# Shaping a minibinder for a prophage tail fiber protein

An arginine stands out at this site on the putative tail fiber protein of bacterial prophage PSPPH06. It sits on a helix among small and nonpolar side chains, with loops on either side.

Target: MTMYFLPSTGGFRESTIHTIPSDAVEITSEEHRALLDAQSQGCSIQPGPDGRPVAVEPPAPSSEQLAASIRAERDRRLAAVVWLRDRHRDELELGLATTLDIVRYSALMTYIQALRDLPEQAGFPWTGPEDAACPWPGEPA

Starting binder, 63 residues: GPFNKLSEAEQKRYIFELAKKYLKLSKEQVEQLNKILDKYRQNGQMTEEMFQKMKREVDEALK

Predicted structure:
């Protein structure tokens, strides 16, 4: 079994399974495994100057991509708690005793507002939702 | 009356500031605060006397 890298497509082929193009570059099984490991870690496999495969780290995310990631996480966190606000408002409209007292409800509303305001904070989008500088509000109990 | 409106505004301001603190408290502080809140929980508007008692306990707990 002999493995080949195809510079024109960036793919790999096995001699026992496929026809090998004349521009294919032979690689060892060890090289193939290392390239697959790099690929699993987020690298792309590209032909180097000599046509041999190299693992290239992905480009850093753009500010737009980082902003979108934060907004997606913010929306997930909002979705997790909006039902508590809805329940409280329903209980008030029906004249029922509320499940949350005024302080806990106010903390919930403060949390929801802080989530909505997150993209307006200085430094947004930092380096994304996992950046320590990203000021995720503390979750209400 | 004007006394009632001023007291209500002061209570709301304290509750709003407490709600902001609540989100930053440790787990132990939240448990302690929740016990105080449950102790003073009542239907309807809290009297100024009850509010001040609750506030004193909250302020002491969060020292």
């Amino acid at each position: 079994m002999t493995m080949y890298f195809l510079p024109s497509t960036g793919g790999f082929r096995e001699s026992t399974i496929h026809t090998i193009p004349s521009d294919a570059v032979e690689i060892t099984s060890e090289e193939h495994r290392a390239l697959l490991d790099a690929q699993s870690q987020g690298c792309s496999i590209q032909p180097g100057p000599d046509g041999r495969p190299v693992a290239v780290e992905p480009p850093a995310p753009s500010s737009e991509q980082l902003a979108a990631s934060i907004r997606a996480e913010r929306d997930r966190r909002l979705a997790a708690v909006v039902w508590l606000r809805d329940r409280h408002r329903d209980e008030l409209e029906l004249g029922l005793a509320t499940t949350l007292d005024i302080v806990r409800y106010s903390a919930l509303m403060t949390y929801i507002q802080a989530l909505r305001d997150l993209p307006e904070q200085a430094g947004f989008p930092w380096t994304g939702p996992e950046d320590a500088a990203c000021p995720w509000p503390g979750e209400p109990a | 009356g004007p006394f009632n409106k001023l007291s209500e505004a002061e209570q709301k301001r304290y509750i709003f500031e407490l709600a902001k603190k609540y989100l930053k408290l440790s787990k132990e502080q939240v448990e302690q605060l929740n016990k105080i809140l449950d102790k003073y929980r009542q239907n309807g508007q809290m009297t100024e006397e009850m509010f001040q008692k609750m506030k004193r306990e909250v302020d002491e707990a969060l020292k």

All structures and binding changes here come from computer prediction, with nothing measured at the bench.

The binder's first helix lies along the target's helix, while its second meets that arginine, Arg104. Each mutant is built on the best design so far, called the working design, and compared with it.

## A19G + A61L

Binder Ala19, in helix 1, rests against target Ser106 and Ala107, while Ala61, in helix 3, has no lasting target contact. What happens when they become glycine and leucine?

The pair is predicted to strengthen binding and enters the working design. Gly19 only grazes the target, and Leu61 stays clear. Elsewhere, binder Ile15 gains a backbone hydrogen bond to target Ser106 and binder Asn43 meets target Ala97, while binder Leu37 loses touch with Arg104. Removing a methyl group may let the helices settle closer, but neither mutation is tested alone.

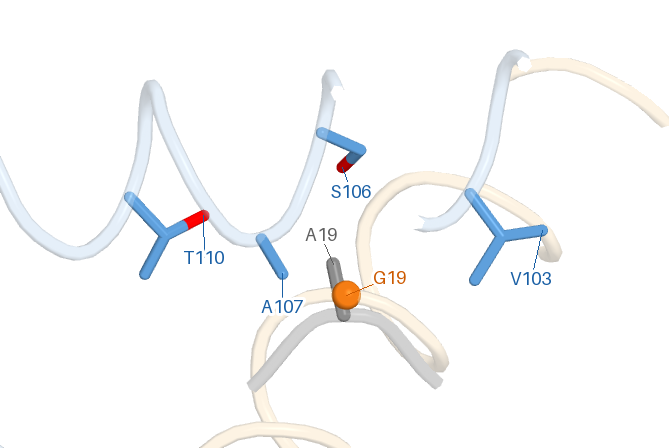
A19G beside target Val103, Ser106, Ala107 and Thr110, with the old side chain gray, the new one orange and target residues blue. In every panel, a dashed line is a polar contact in that particular model; some don't hold up in repeat predictions, and the text doesn't count them.

## L37R + D38N

In helix 2, binder Leu37 lies against target Asp101 and Val103, and binder Asp38 forms a salt bridge with Arg104. How do arginine and asparagine fare here?

The modelled interface deteriorates sharply, and no reliable binding pose emerges. Losing the salt bridge and adding positive charge near Arg104 are both plausible causes, and this mutant cannot separate them.

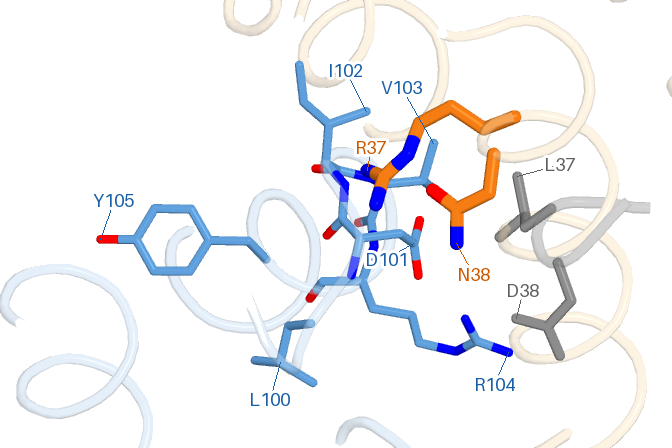
L37R + D38N overlaid on the working design's pose, near target Asp101, Val103 and Arg104.

## F16R + L23K

Binder Phe16 brushes target Ser106 and Thr110. Further along helix 1, Leu23 nestles among target Ala107, Thr110, Tyr111, Gly138 and Pro140. What does a positive charge at each position do?

Predicted binding is greatly reduced, and the binder cannot be placed with confidence. Lysine would bring a charge into a largely nonpolar pocket, although either mutation could be responsible.

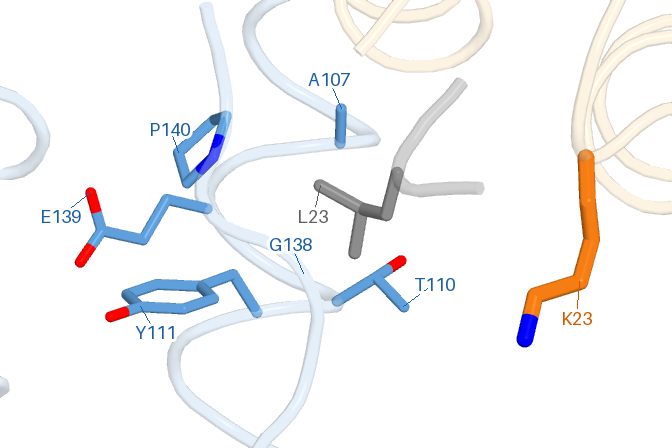
L23K overlaid on the working design's pose, among target Ala107, Thr110, Tyr111 and Pro140.

## R41Y

From a binder loop, Arg41 hydrogen-bonds to the backbone of target Thr98 and Thr99 and leans on Asp101, but also lies near the like-charged Arg104. Does tyrosine suit this spot?

The mutant is far inferior by the score, with no dependable pose. Arginine's flexible reach and multiple hydrogen-bond donors probably matter more than any repulsion from Arg104.

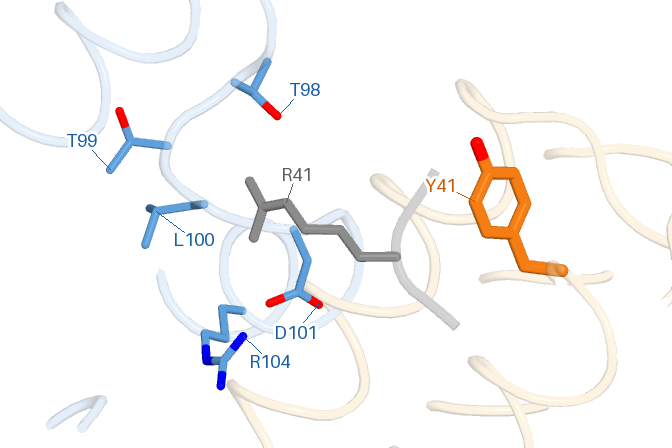
R41Y overlaid on the working design's pose, near target Thr98, Thr99, Asp101 and Arg104.

## L23I

Binder Leu23 occupies the pocket between target Ala107, Thr110, Tyr111, Gly138 and Pro140. How does its isomer compare?

Isoleucine underperforms badly in silico and leaves the pose uncertain. It is similarly hydrophobic but branches closer to the backbone, which suggests that this pocket selects for shape.

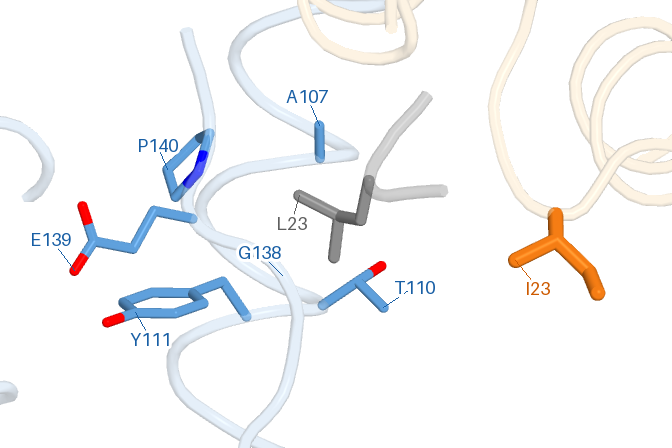
L23I overlaid on the working design's pose, among target Ala107, Thr110, Tyr111 and Pro140.

## F16I

Binder Phe16 makes only glancing contact with target Ser106 and Thr110. What if isoleucine replaces the ring?

Predicted binding is essentially unchanged, so Phe16 stays. Ile16 just reaches Ser106, and the ring appears to add little to the interface.

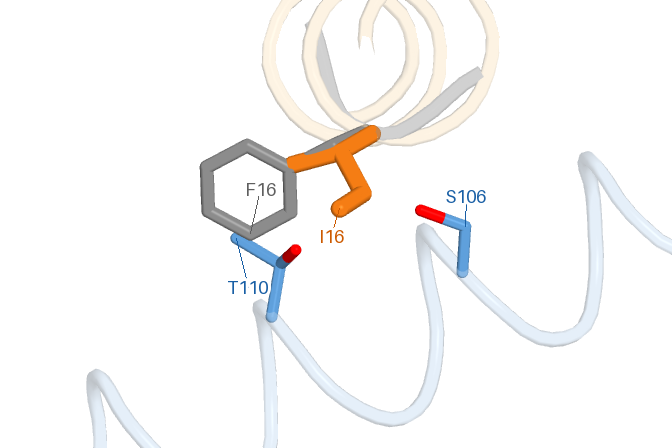
F16I beside target Ser106 and Thr110.

## F16R

What does arginine do on its own in place of binder Phe16, at the fringe of target Ser106 and Thr110?

It is predicted to weaken binding severely, with no trustworthy pose. Such light contacts do not explain so large an effect. Since F16R is damaging alone, the earlier double mutant tells us little about Lys23.

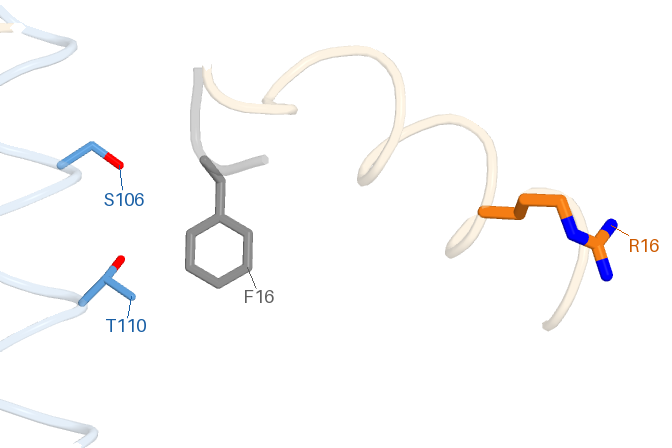
F16R overlaid on the working design's pose, beside target Ser106 and Thr110.

## Y22E

Binder Tyr22, in helix 1, lies against target Arg104, Ala107 and Ala141. How does a glutamate fare so near the arginine?

The modelled interface deteriorates drastically, and the binder finds no convincing placement. A possible charge pair seems a poor trade for the ring's broad packing surface.

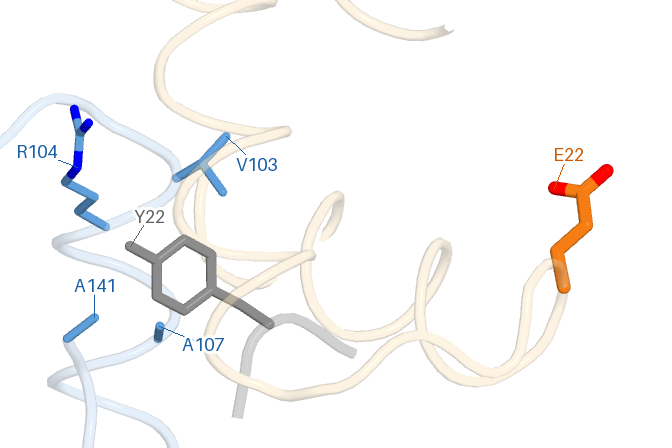
Y22E overlaid on the working design's pose, near target Val103, Arg104, Ala107 and Ala141.

## F16H

Histidine keeps a ring where binder Phe16 skims target Ser106 and Thr110, but a smaller, polar one. What is the effect?

Predicted binding is much reduced, again without a reliable pose. With isoleucine tolerated and arginine not, the position seems to prefer nonpolar side chains, though the target contacts do not show why.

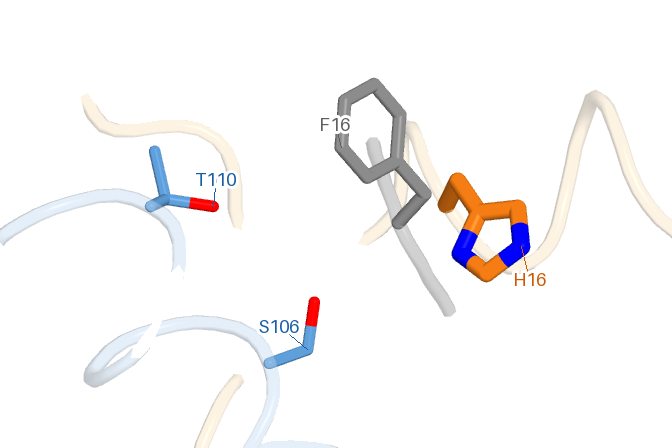
F16H overlaid on the working design's pose, beside target Ser106 and Thr110.

## L37M

Binder Leu37 sits against target Asp101 and Val103. What comes of a longer, unbranched side chain?

Methionine outperforms leucine in silico and joins the working design. Met37 keeps both contacts and adds target Ile102, so its flexibility probably lets it cover more of this nonpolar patch.

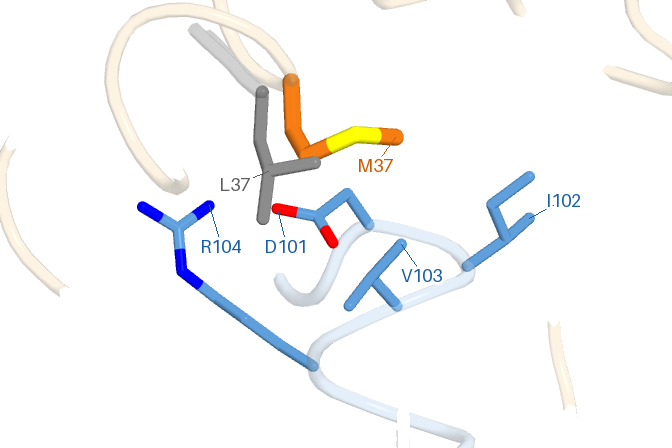
L37M beside target Asp101, Ile102, Val103 and Arg104.

## N34E

Binder Asn34, in helix 2, rests on target Arg104 and hydrogen-bonds to it. How does a negative charge compare?

This mutation is predicted to weaken binding greatly and is dropped. Glu34 still lies against Arg104 and forms a salt bridge in place of the hydrogen bond, so the contacts alone do not account for the loss. Perhaps the shorter, neutral amide fits better where binder Asp38 already supplies a countercharge.

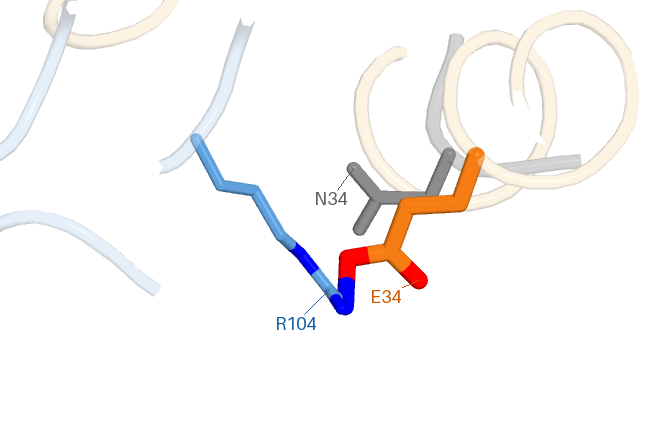
N34E beside target Arg104.

## V30R

Binder Val30, in helix 2, only just reaches Ala141, the target's last residue. What happens with arginine there?

The modelled interface improves, and the working design takes on Arg30. It hydrogen-bonds to the backbone of target Glu139 and Pro140. Binder Arg41 also gains a hydrogen bond to target Thr98, while binder Tyr22 loses contact with Ala141. The likely benefit is that a long donor can reach backbone oxygens in the target's tail, which valine cannot bond to.

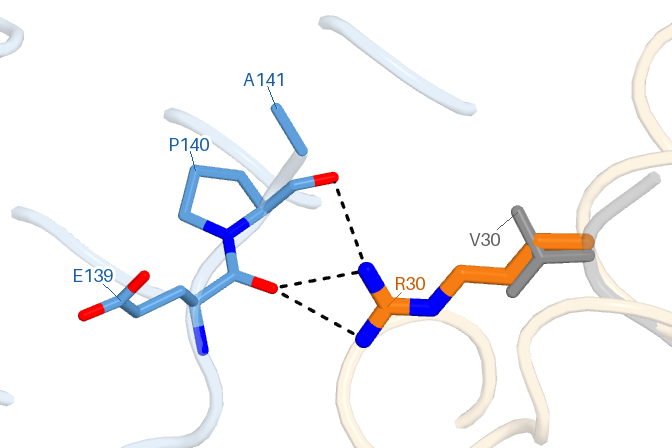
V30R beside target Glu139, Pro140 and Ala141.

## F16A

What if binder Phe16, lightly touching target Ser106 and Thr110, shrinks to alanine?

Predicted binding is about the same, and the mutation is not kept. Ala16 retains a faint contact with Ser106. Size seems to matter less here than nonpolar character.

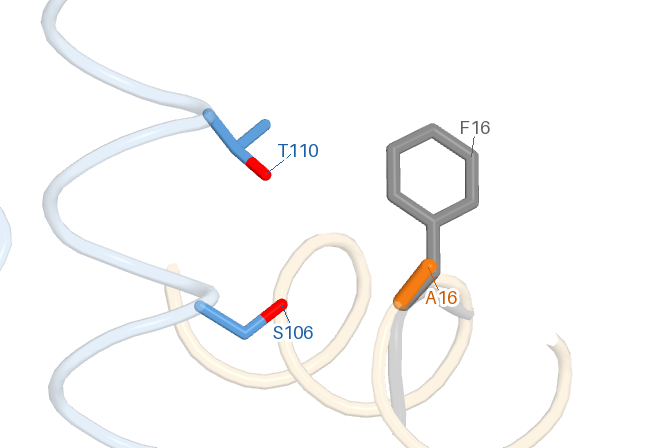
F16A beside target Ser106 and Thr110.

## E31A

Binder Glu31, in helix 2, has no persistent target contact. Does removing its charge matter?

The mutant is level by the score, so Glu31 remains. Ala31 is also out of contact. Neighboring Arg30 gains a hydrogen bond to the backbone of target Ala141, without evident benefit.

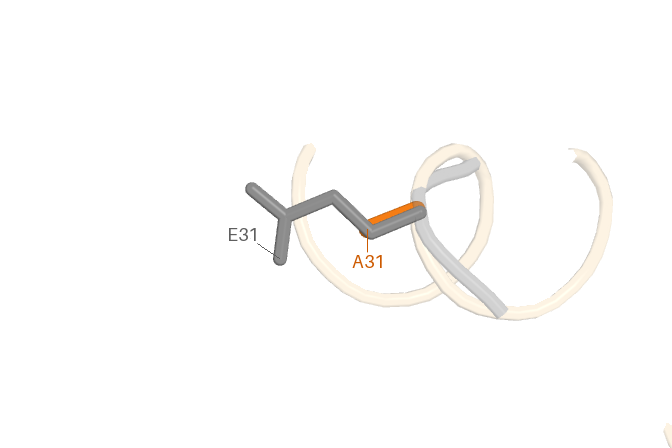
E31A, with no target residue close enough to draw.

## Q29K

Binder Gln29, also in helix 2, does not steadily engage the target. Does adding a positive charge matter?

The modelled interface holds steady, and the working design is left as it is. Lys29 makes no lasting contact either, which probably explains the indifference.

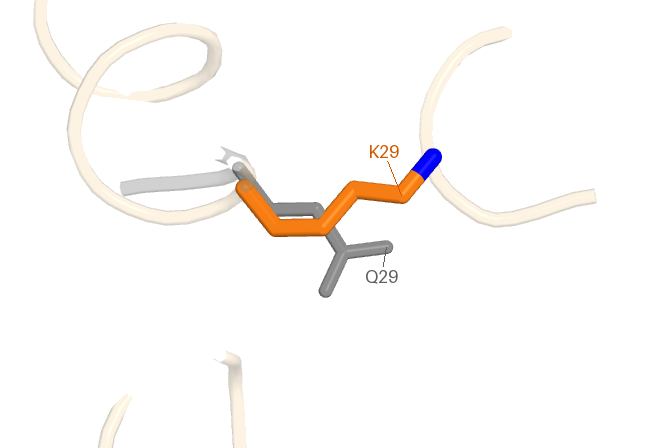
Q29K, with no target residue near enough to show.

## L18F

Binder Leu18, in helix 1, rests on target Val103. How does the bulkier phenylalanine fare?

It is inferior by the score, so Leu18 stays. The binder adopts a different pose, with Phe18 against target Ser106, Ala107 and Thr110. The ring may be too large for leucine's place, favoring a less suitable arrangement.

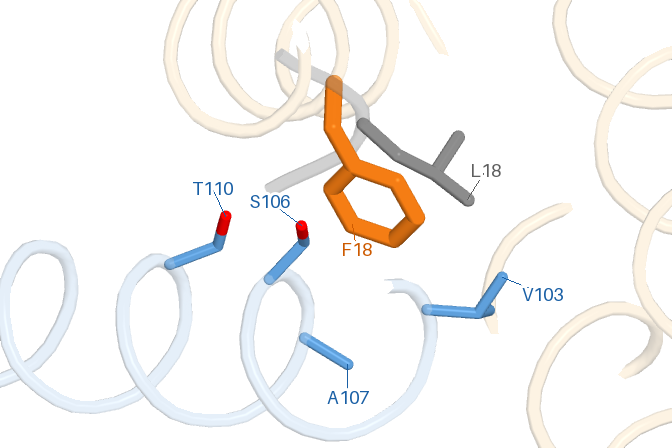
L18F near target Val103, Ser106, Ala107 and Thr110, with the old binder laid onto the new pose.

## What the target wants

The best design carries A19G + V30R + L37M + A61L. Its predicted binding is greatly improved over the start, and its interface is modelled with confidence.

Final binder: GPFNKLSEAEQKRYIFELGKKYLKLSKEQREQLNKIMDKYRQNGQMTEEMFQKMKREVDELLK

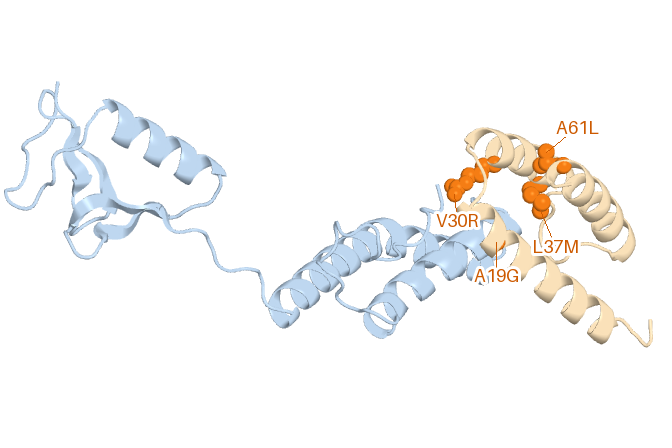
The final complex, with the target pale blue, the binder pale orange and side chains that differ from the start as orange spheres.

The predictions favor closely fitted packing along the target's helix. Binder Ile15, Leu18 and Met37 cover target Val103, Tyr22 spans Val103, Arg104 and Ala107, and Leu23 fills the pocket by Tyr111 and Pro140. Gly19 may help the fit, though it is tested only together with Leu61.

Around this core, they favor neutral Asn34 and acidic Asp38 facing target Arg104, the latter never varied alone. Binder Arg30 and Arg41 supply long hydrogen-bond donors to the backbone of the flanking target loops.

Binder positions 29 and 31 tolerate the changes tried, and position 16 accepts large or small nonpolar residues. The predictions argue against arginine or histidine at 16, phenylalanine at 18, isoleucine at 23, tyrosine at 41 and the L37R + D38N pair. They also disfavor glutamate at 22 or 34, however inviting a charge pair with Arg104 looks.